# Reshaping a nanobody against a DinI family protein

The surface that this nanobody covered on its target, a DinI family protein, comprised a helical stretch near the C-terminus, the aromatic tail after it, a lysine-rich loop near the N-terminus and the edge of a strand. Every structure and binding effect described here was computed, not measured.

Target sequence: MKIELAIDRMKKLPDGAIPELESELLKRLSKQFDNCQLTIKRASNDGLSVFGGDKNEVEQILQETWESADEWFY

Starting nanobody: QVQLVESGGGLVQAGGSLRLSCAASGFTGKIIFSYWYRQAPGKEREWVAAIGGSGRRTRYADSVKGRFTISRDNAKNTVYLQMNSLKPEDTAVYYCNVLELLGPVSLAEYWGQGTQVTVSA

Predicted structure:
């Protein structure tokens, strides 16, 4: 399964947030899916593309990951 | 509609202290990051401090480490900036900035109107 997440570059994020999100999100995805490839990039708009899997399931995991940012961002 | 209201600015002598507050209202999602920025006349807006949604993680610009403390009260949806050992170069308009999670790929950014901090020699 291949996942591409774009985060609008105009939105402020703390230093180190993207690498920590990548690590935590990949960990959570790997609990439910085999052979996950995740790419996170800053872009001109927000977006999510999921190839070889259910986009709704990935969206739910991403939502939960953001909501628990204090657990993985340190 | 989210509104951010900063307060606590004012005039203070060098070496003094101020506590800024940023009260957030009207949000429908979860605020996952909060920030303080400042802008002195004729300068670019610069980042000062950051705090996560629960208040556990904090980060500071080098110029304010050891003097400023960011904190939050989740029950009041309010973020604070305790500023100690103030210097004339801390003179600026201080802005509250938050990131709200509206959906899995929907982040919204909001800014307050700012509060003036003036530090006299």
């Amino acid at each position: 399964m291949k996942i591409e997440l774009a985060i609008d570059r105009m939105k402020k994020l703390p230093d180190g947030a993207i690498p920590e999100l990548e690590s935590e999100l990949l960990k959570r995805l790997s609990k439910q899916f085999d052979n996950c490839q995740l790419t996170i990039k800053r872009a001109s708009n927000d977006g999510l593309s999921v190839f070889g899997g259910d986009k709704n399931e990935v969206e739910q995991i991403l939502q939960e990951t953001w909501e628990s940012a204090d657990e993985w961002f340190y | 509609q989210v509104q951010l209201v900063e307060s606590g600015g004012g005039l203070v002598q060098a070496g003094g202290s101020l506590r800024l507050s940023c009260a957030a209202s009207g949000f429908t999602g979860k605020i996952i990051f909060s920030y303080w920025y400042r802008q002195a006349p004729g300068k670019e807006r610069e980042w000062v401090a950051a705090i996560g949604g629960s208040g556990r993680r904090t980060r500071y610009a080098d110029s304010v480490k050891g003097r400023f403390t960011i904190s939050r009260d989740n029950a009041k949806n309010t973020v604070y900036l305790q500023m100690n050992s103030l210097k004339p170069e801390d003179t600026a308009v201080y802005y509250c900035n938050v990131l709200e999670l509206l959906g899995p790929v929907s982040l919204a950014e909001y800014w307050g109107q700012g509060t003036q901090v003036t530090v006299s020699a």

Numbering runs sequentially along each chain and follows no antibody scheme. At the start, the binder's CDR1 lay against target P14, W66 and F73, its CDR2 met D70 and the tail, and its CDR3 reached from the helix to K11 and K12. Each variant was made from the best design so far, the incumbent, and compared with it.

## 1. E109L

The CDR3 change E109L left predicted binding essentially unchanged. The glutamate had rested against target K12 and hydrogen-bonded to its backbone. Leucine gave up that bond but lay against both K11 and K12, apparently an even trade. The starting design remained the incumbent.

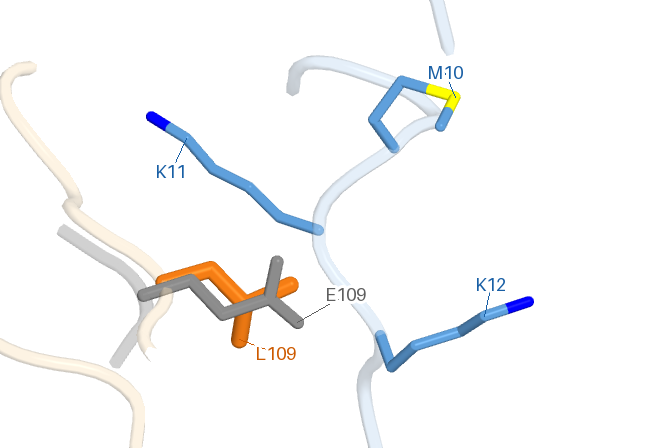
E109L beside target M10, K11 and K12, with the old side chain gray, the new one orange and target residues blue, as in all close-ups. In every panel, a dashed line is a polar contact in that particular model; the text goes by what most predictions agree on, which may be fewer bonds.

## 2. I32V and P104H

With I32V in CDR1 and P104H in CDR3, computed binding went down. The shorter valine only grazed target W66, which isoleucine had packed against. Histidine added a hydrogen bond to target Q63 but lost proline's contact with L62, and binder E109 lost its bond to K12. Poorer nonpolar packing may have been the cost, though neither change was tested alone. Both were dropped.

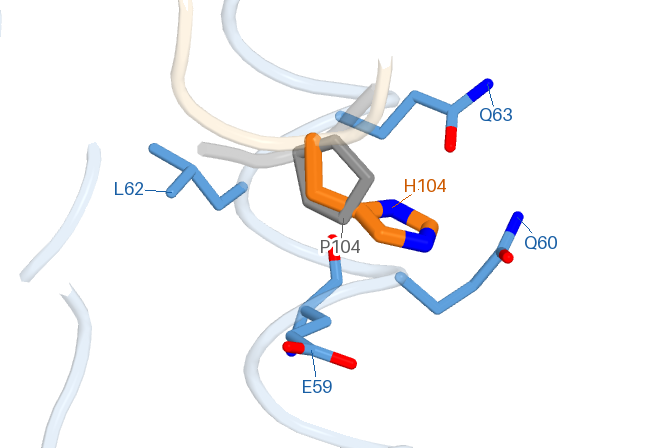
P104H with target E59, Q60, L62 and Q63.

## 3. G52T

G52T, in CDR2, was expected to enhance affinity. Glycine had hardly reached target D70, whereas threonine hydrogen-bonded to it and packed against A69 and F73. Its hydroxyl and methyl groups plausibly suited a spot where an acid adjoins nonpolar surface. The backbones of binder G53 and S54 lost their bonds to D70, but binder F33 gained contact with W72, and R56 with D70. This variant became the incumbent.

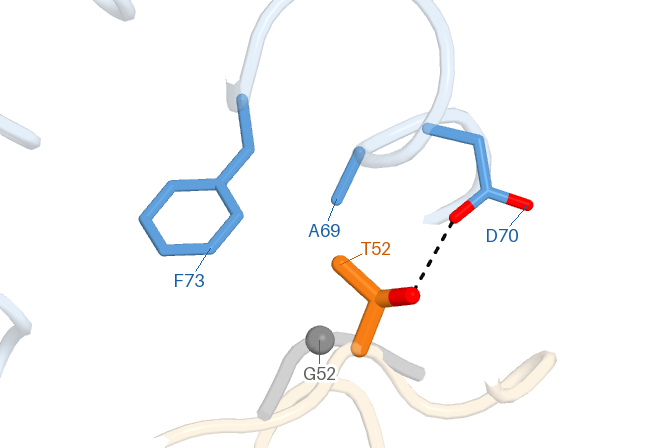
G52T among target A69, D70 and F73.

## 4. V105L

V105L, in CDR3, was inferior by the score. Leucine covered the same target strand residues as valine, G47 and L48, so the extra carbon found no new partner. Binder F33 lost contact with W72, but the contacts offered no clear explanation. Valine stayed.

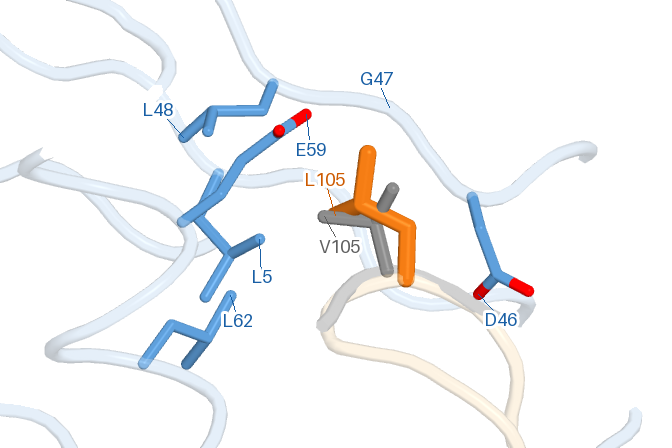
V105L near target D46, G47, L48 and L62.

## 5. F33M and Y35R

The CDR1 pair F33M and Y35R sharply reduced predicted binding. F33 had nestled among target P14, A69, W72 and F73, while methionine reached only A69 and D70. Y35 had packed on P14 and bonded to the K12 backbone, while arginine merely brushed the target.

The binder shifted, gaining a salt bridge from its K30 to target E67 but losing the bonds from T52 and S54 to D70. The two rings probably helped seat it, and the pair was discarded.

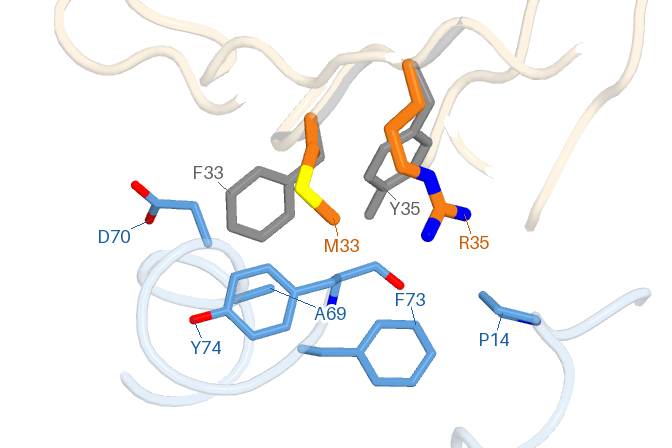
F33M and Y35R near target P14, A69, D70, F73 and Y74, with the old binder laid onto the new pose.

## 6. R59Y

Computed binding fell with R59Y in CDR2. Arginine had formed a salt bridge with target E20, bonded to the backbones of D15 and Y74, and packed on F73. Tyrosine kept to the tail, touching F73 and Y74 and bonding to the F73 backbone. It seemingly could not replace a charged group that linked separate parts of the target, and arginine was retained.

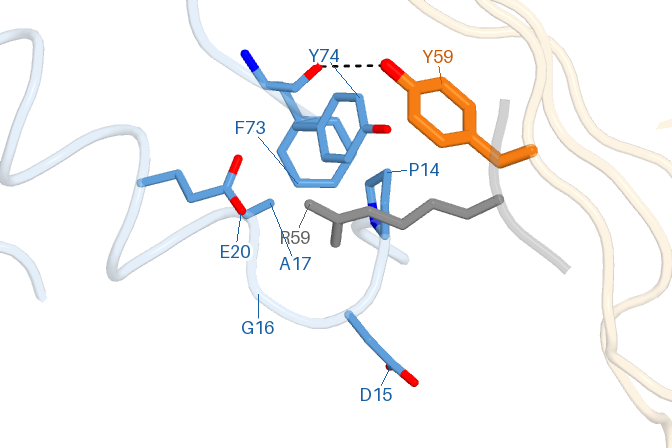
R59Y with target D15, E20, F73 and Y74.

## 7. T52H and P104I

Combining T52H in CDR2 with P104I in CDR3 gave a variant that was far inferior by the score. Threonine had engaged target A69, D70 and F73, and proline E59 and Q63. No reliable pose emerged for the variant, so its contacts could not be read or the loss assigned to either change. The incumbent stood.

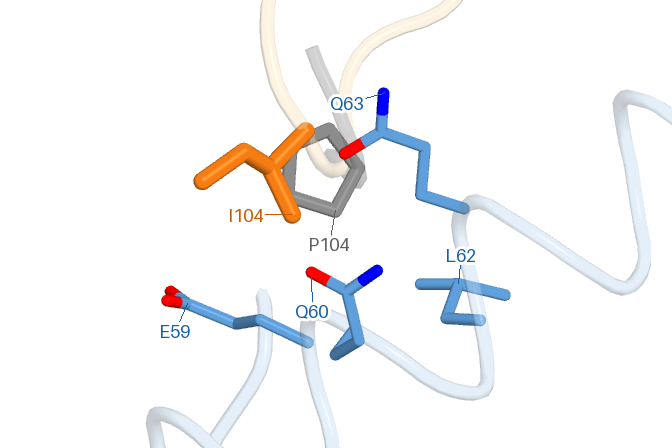
P104I near target E59, Q60, L62 and Q63.

## 8. L101P

L101P, in CDR3, was expected to reduce affinity greatly. Leucine had lain against Q63 and W66 on the target helix, and proline made no lasting contact. Binder K30, F33 and Y35 also lost interactions. Proline restricts the backbone and lacks an amide hydrogen, so it may have distorted the loop as well as uncovering W66. Leucine was kept.

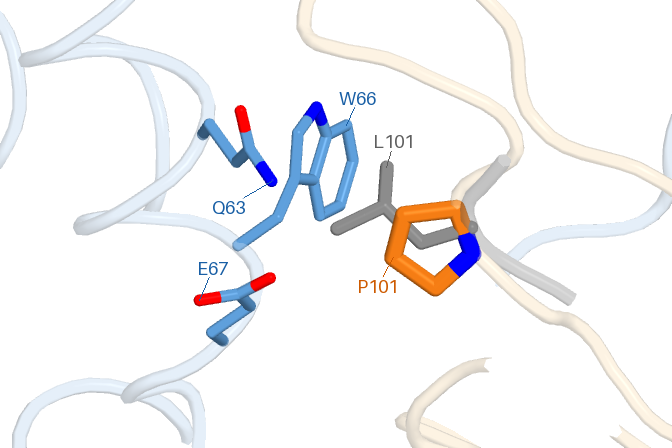
L101P facing target Q63, W66 and E67.

## 9. F33L

With F33L alone in CDR1, predicted binding was reduced. Leucine held on to target F73 but lost P14, A69 and W72, and binder Y35 lost its bond to K12. Hydrophobicity alone seemed insufficient here, since the broad ring had spanned a patch that leucine did not. The change was rejected.

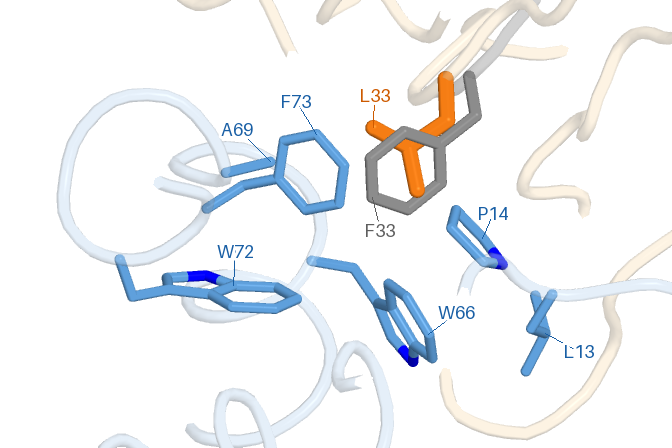
F33L amid target P14, W66, A69, W72 and F73.

## 10. T52W and L107N

T52W in CDR2 and L107N in CDR3 together lowered computed binding. Tryptophan extended to target P14 and bonded to the F73 backbone, but gave up threonine's bond to D70. Asparagine still engaged K11 but lost leucine's packing on W66. The salt bridge between binder R59 and target E20 also disappeared. Any of these losses might have outweighed the wider reach of tryptophan, and neither change was kept.

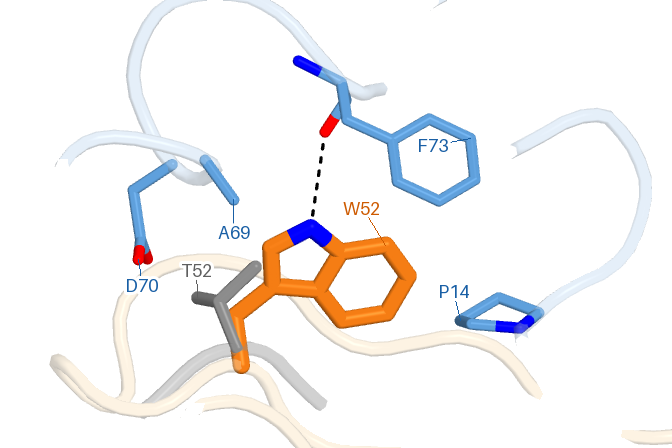
T52W against target P14, A69, D70 and F73.

## 11. L101I and L107R

The CDR3 changes L101I and L107R were jointly expected to reduce affinity. Isoleucine kept target W66 but lost Q63. Arginine preserved the backbone bond to K11 and the contact with W66, and exchanged packing on K11 for a salt bridge with D46. That new charge pair did not make the combination favorable, so both leucines remained.

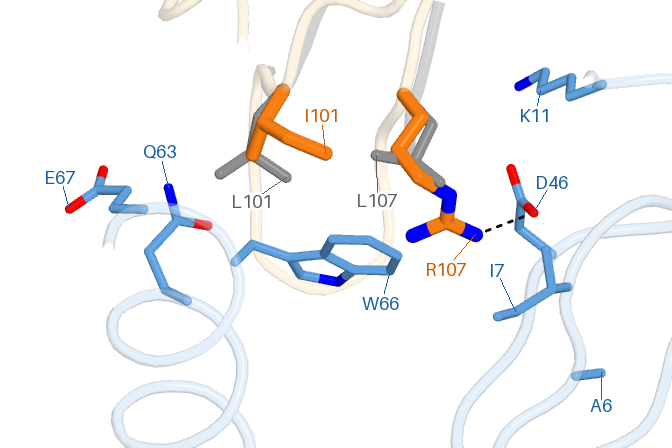
L101I and L107R with target K11, D46, Q63 and W66.

## 12. R56K

R56K, in CDR2, made no appreciable difference to computed binding. Lysine rested against target D70 as arginine had, suggesting that either long, positive side chain could serve. The incumbent kept its arginine.

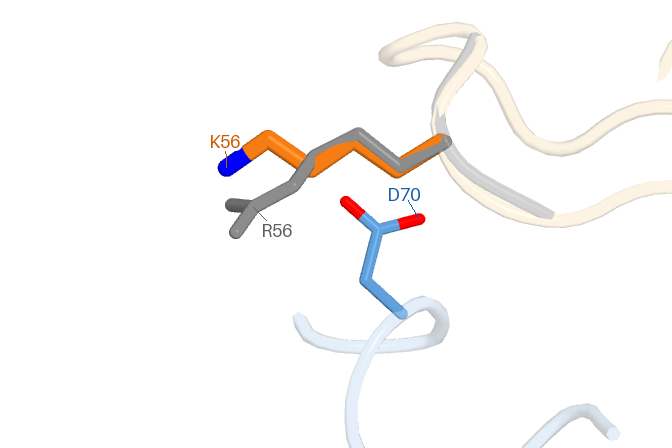
R56K beside target D70.

## 13. S54E

Predicted binding held level with S54E in CDR2. Serine's hydrogen bond to target D70 gave way to backbone bonds from binder residues 54, 55 and 56. An acid beside an acid might be expected to repel, but the loop's backbone may have compensated. The change was not carried forward.

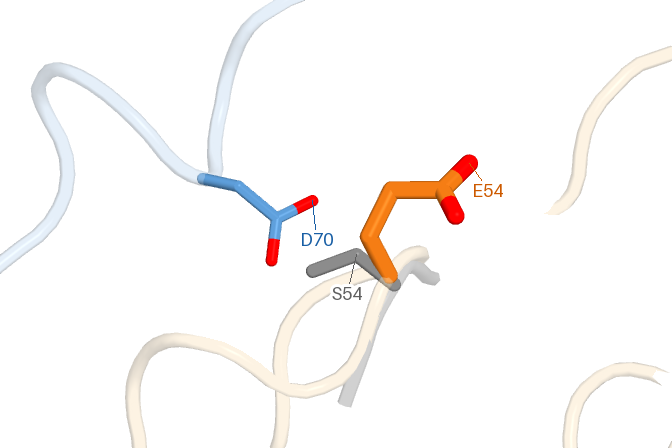
S54E beside target D70.

## 14. E109L

Tried again in CDR3, now with T52 present, E109L improved predicted binding. Leucine again gave up the bond to the target K12 backbone while lying against K11 and K12, whose long carbon chains can accommodate a nonpolar neighbor. This time, binder L107 also gained a backbone bond to target D46. That may explain the different outcome from variant 1, though how T52 contributed was unclear. The variant became the incumbent.

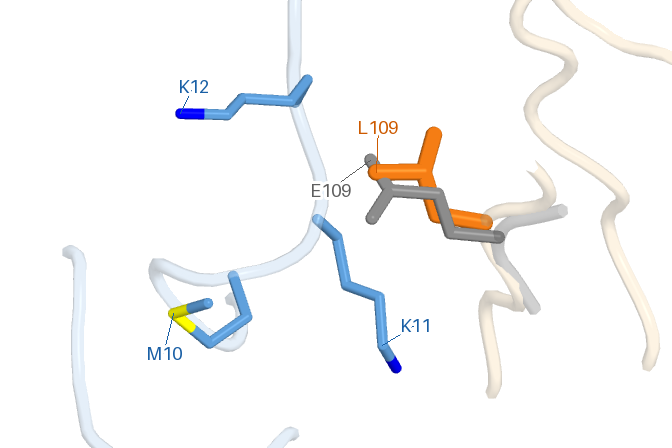
E109L with target M10, K11 and K12.

## 15. I31V and S106R

Computed binding went up with I31V in CDR1 and S106R in CDR3. Neither residue at position 31 held a steady target contact, and arginine, like serine, only skimmed target D46. Binder K30, R57 and P104 even lost interactions, so the contacts did not explain the gain. Both changes entered the new incumbent, their separate effects unknown.

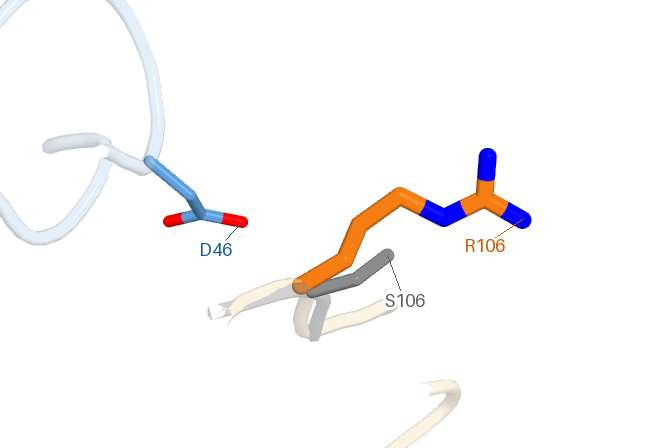
S106R near target D46.

## 16. Y35F

Y35F, in CDR1, proved inferior by the score. Phenylalanine still packed on target P14 but, lacking the hydroxyl, lost the bond to the K12 backbone. Binder F33 also slipped off P14. The hydroxyl probably helped fix this part of the binder against the target loop, and tyrosine stayed.

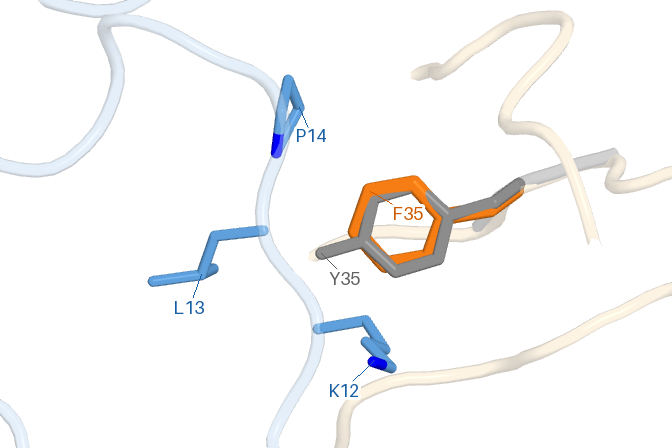
Y35F next to target K12, L13 and P14.

## 17. K30P and S54K

K30P in CDR1 with S54K in CDR2 left expected affinity about where it was. Proline touched target E67 as lysine had. At position 54, lysine reproduced the backbone bonding to D70 seen with glutamate. The similar results with opposite charges suggested that charge mattered little there, although K30P could have masked an effect. The incumbent was unchanged.

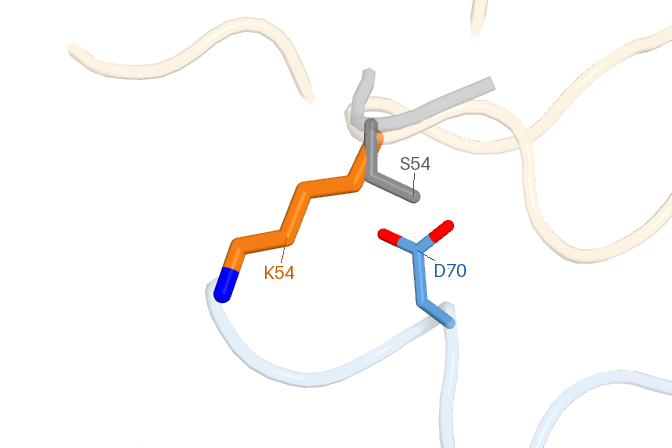
S54K beside target D70.

## 18. T52L and L101N

Predicted binding dropped steeply with T52L in CDR2 and L101N in CDR3. Leucine at 52 touched target D70 and F73 but lost A69 and threonine's hydrogen bond. Asparagine at 101 bonded to Q63 and still touched W66, but put a polar amide where a nonpolar side chain had been. Either mismatch could have contributed, and both changes were discarded.

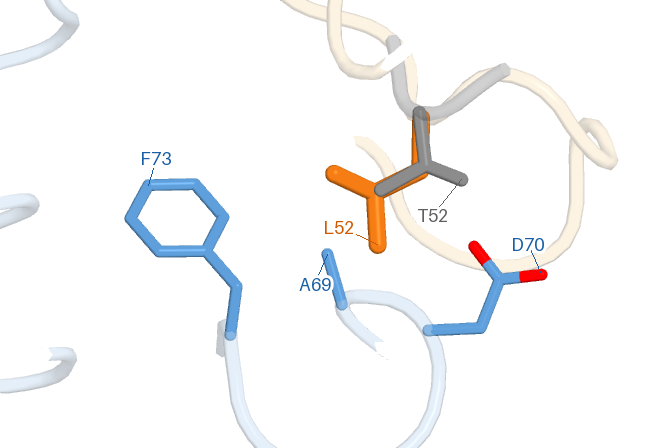
T52L with target A69, D70 and F73.

## The final design

The best design was variant 15, carrying I31V, G52T, S106R and E109L. Its computed binding was far above that of the start, and its interface was modelled with confidence.

Final nanobody: QVQLVESGGGLVQAGGSLRLSCAASGFTGKVIFSYWYRQAPGKEREWVAAITGSGRRTRYADSVKGRFTISRDNAKNTVYLQMNSLKPEDTAVYYCNVLELLGPVRLALYWGQGTQVTVSA

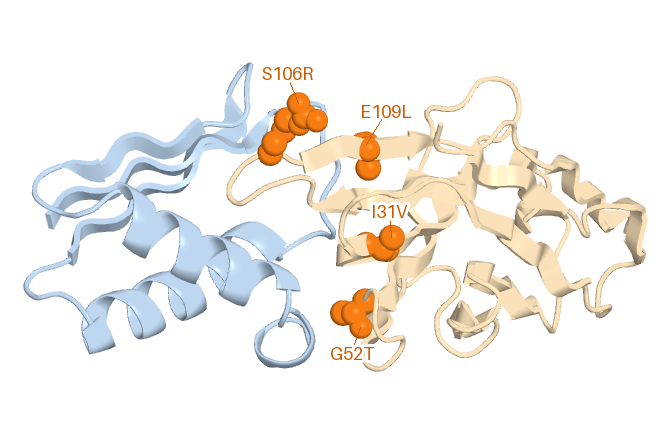
The final complex, with the target pale blue, the binder pale orange and side chains that differ from the start as orange spheres.

## What this target wants from a binder

The predictions favored an aromatic ring at binder position 33, spanning target P14, A69, W72 and F73, and a tyrosine at 35 to bond to the K12 backbone. At 52 they favored a small side chain that could both pack and bond to D70, with threonine the best tried. Arginine at 59 suited E20 and the nearby backbone.

Along CDR3, the models preferred leucine at 101 against Q63 and W66, and valine at 105 against the strand. Leucine at 109 helped beside K11 and K12 once T52 was present. V31 and R106 helped as a pair, while positions 54 and 56 tolerated the substitutions tried.

The predictions argued against proline at 101, leucine at 33 or 105, tyrosine at 59 and removing the hydroxyl at 35. Larger residues at 52 and replacements for I32, P104 or L107 also fared poorly, though only ever in paired changes. A new hydrogen bond or salt bridge did not ensure better computed binding when existing packing was lost.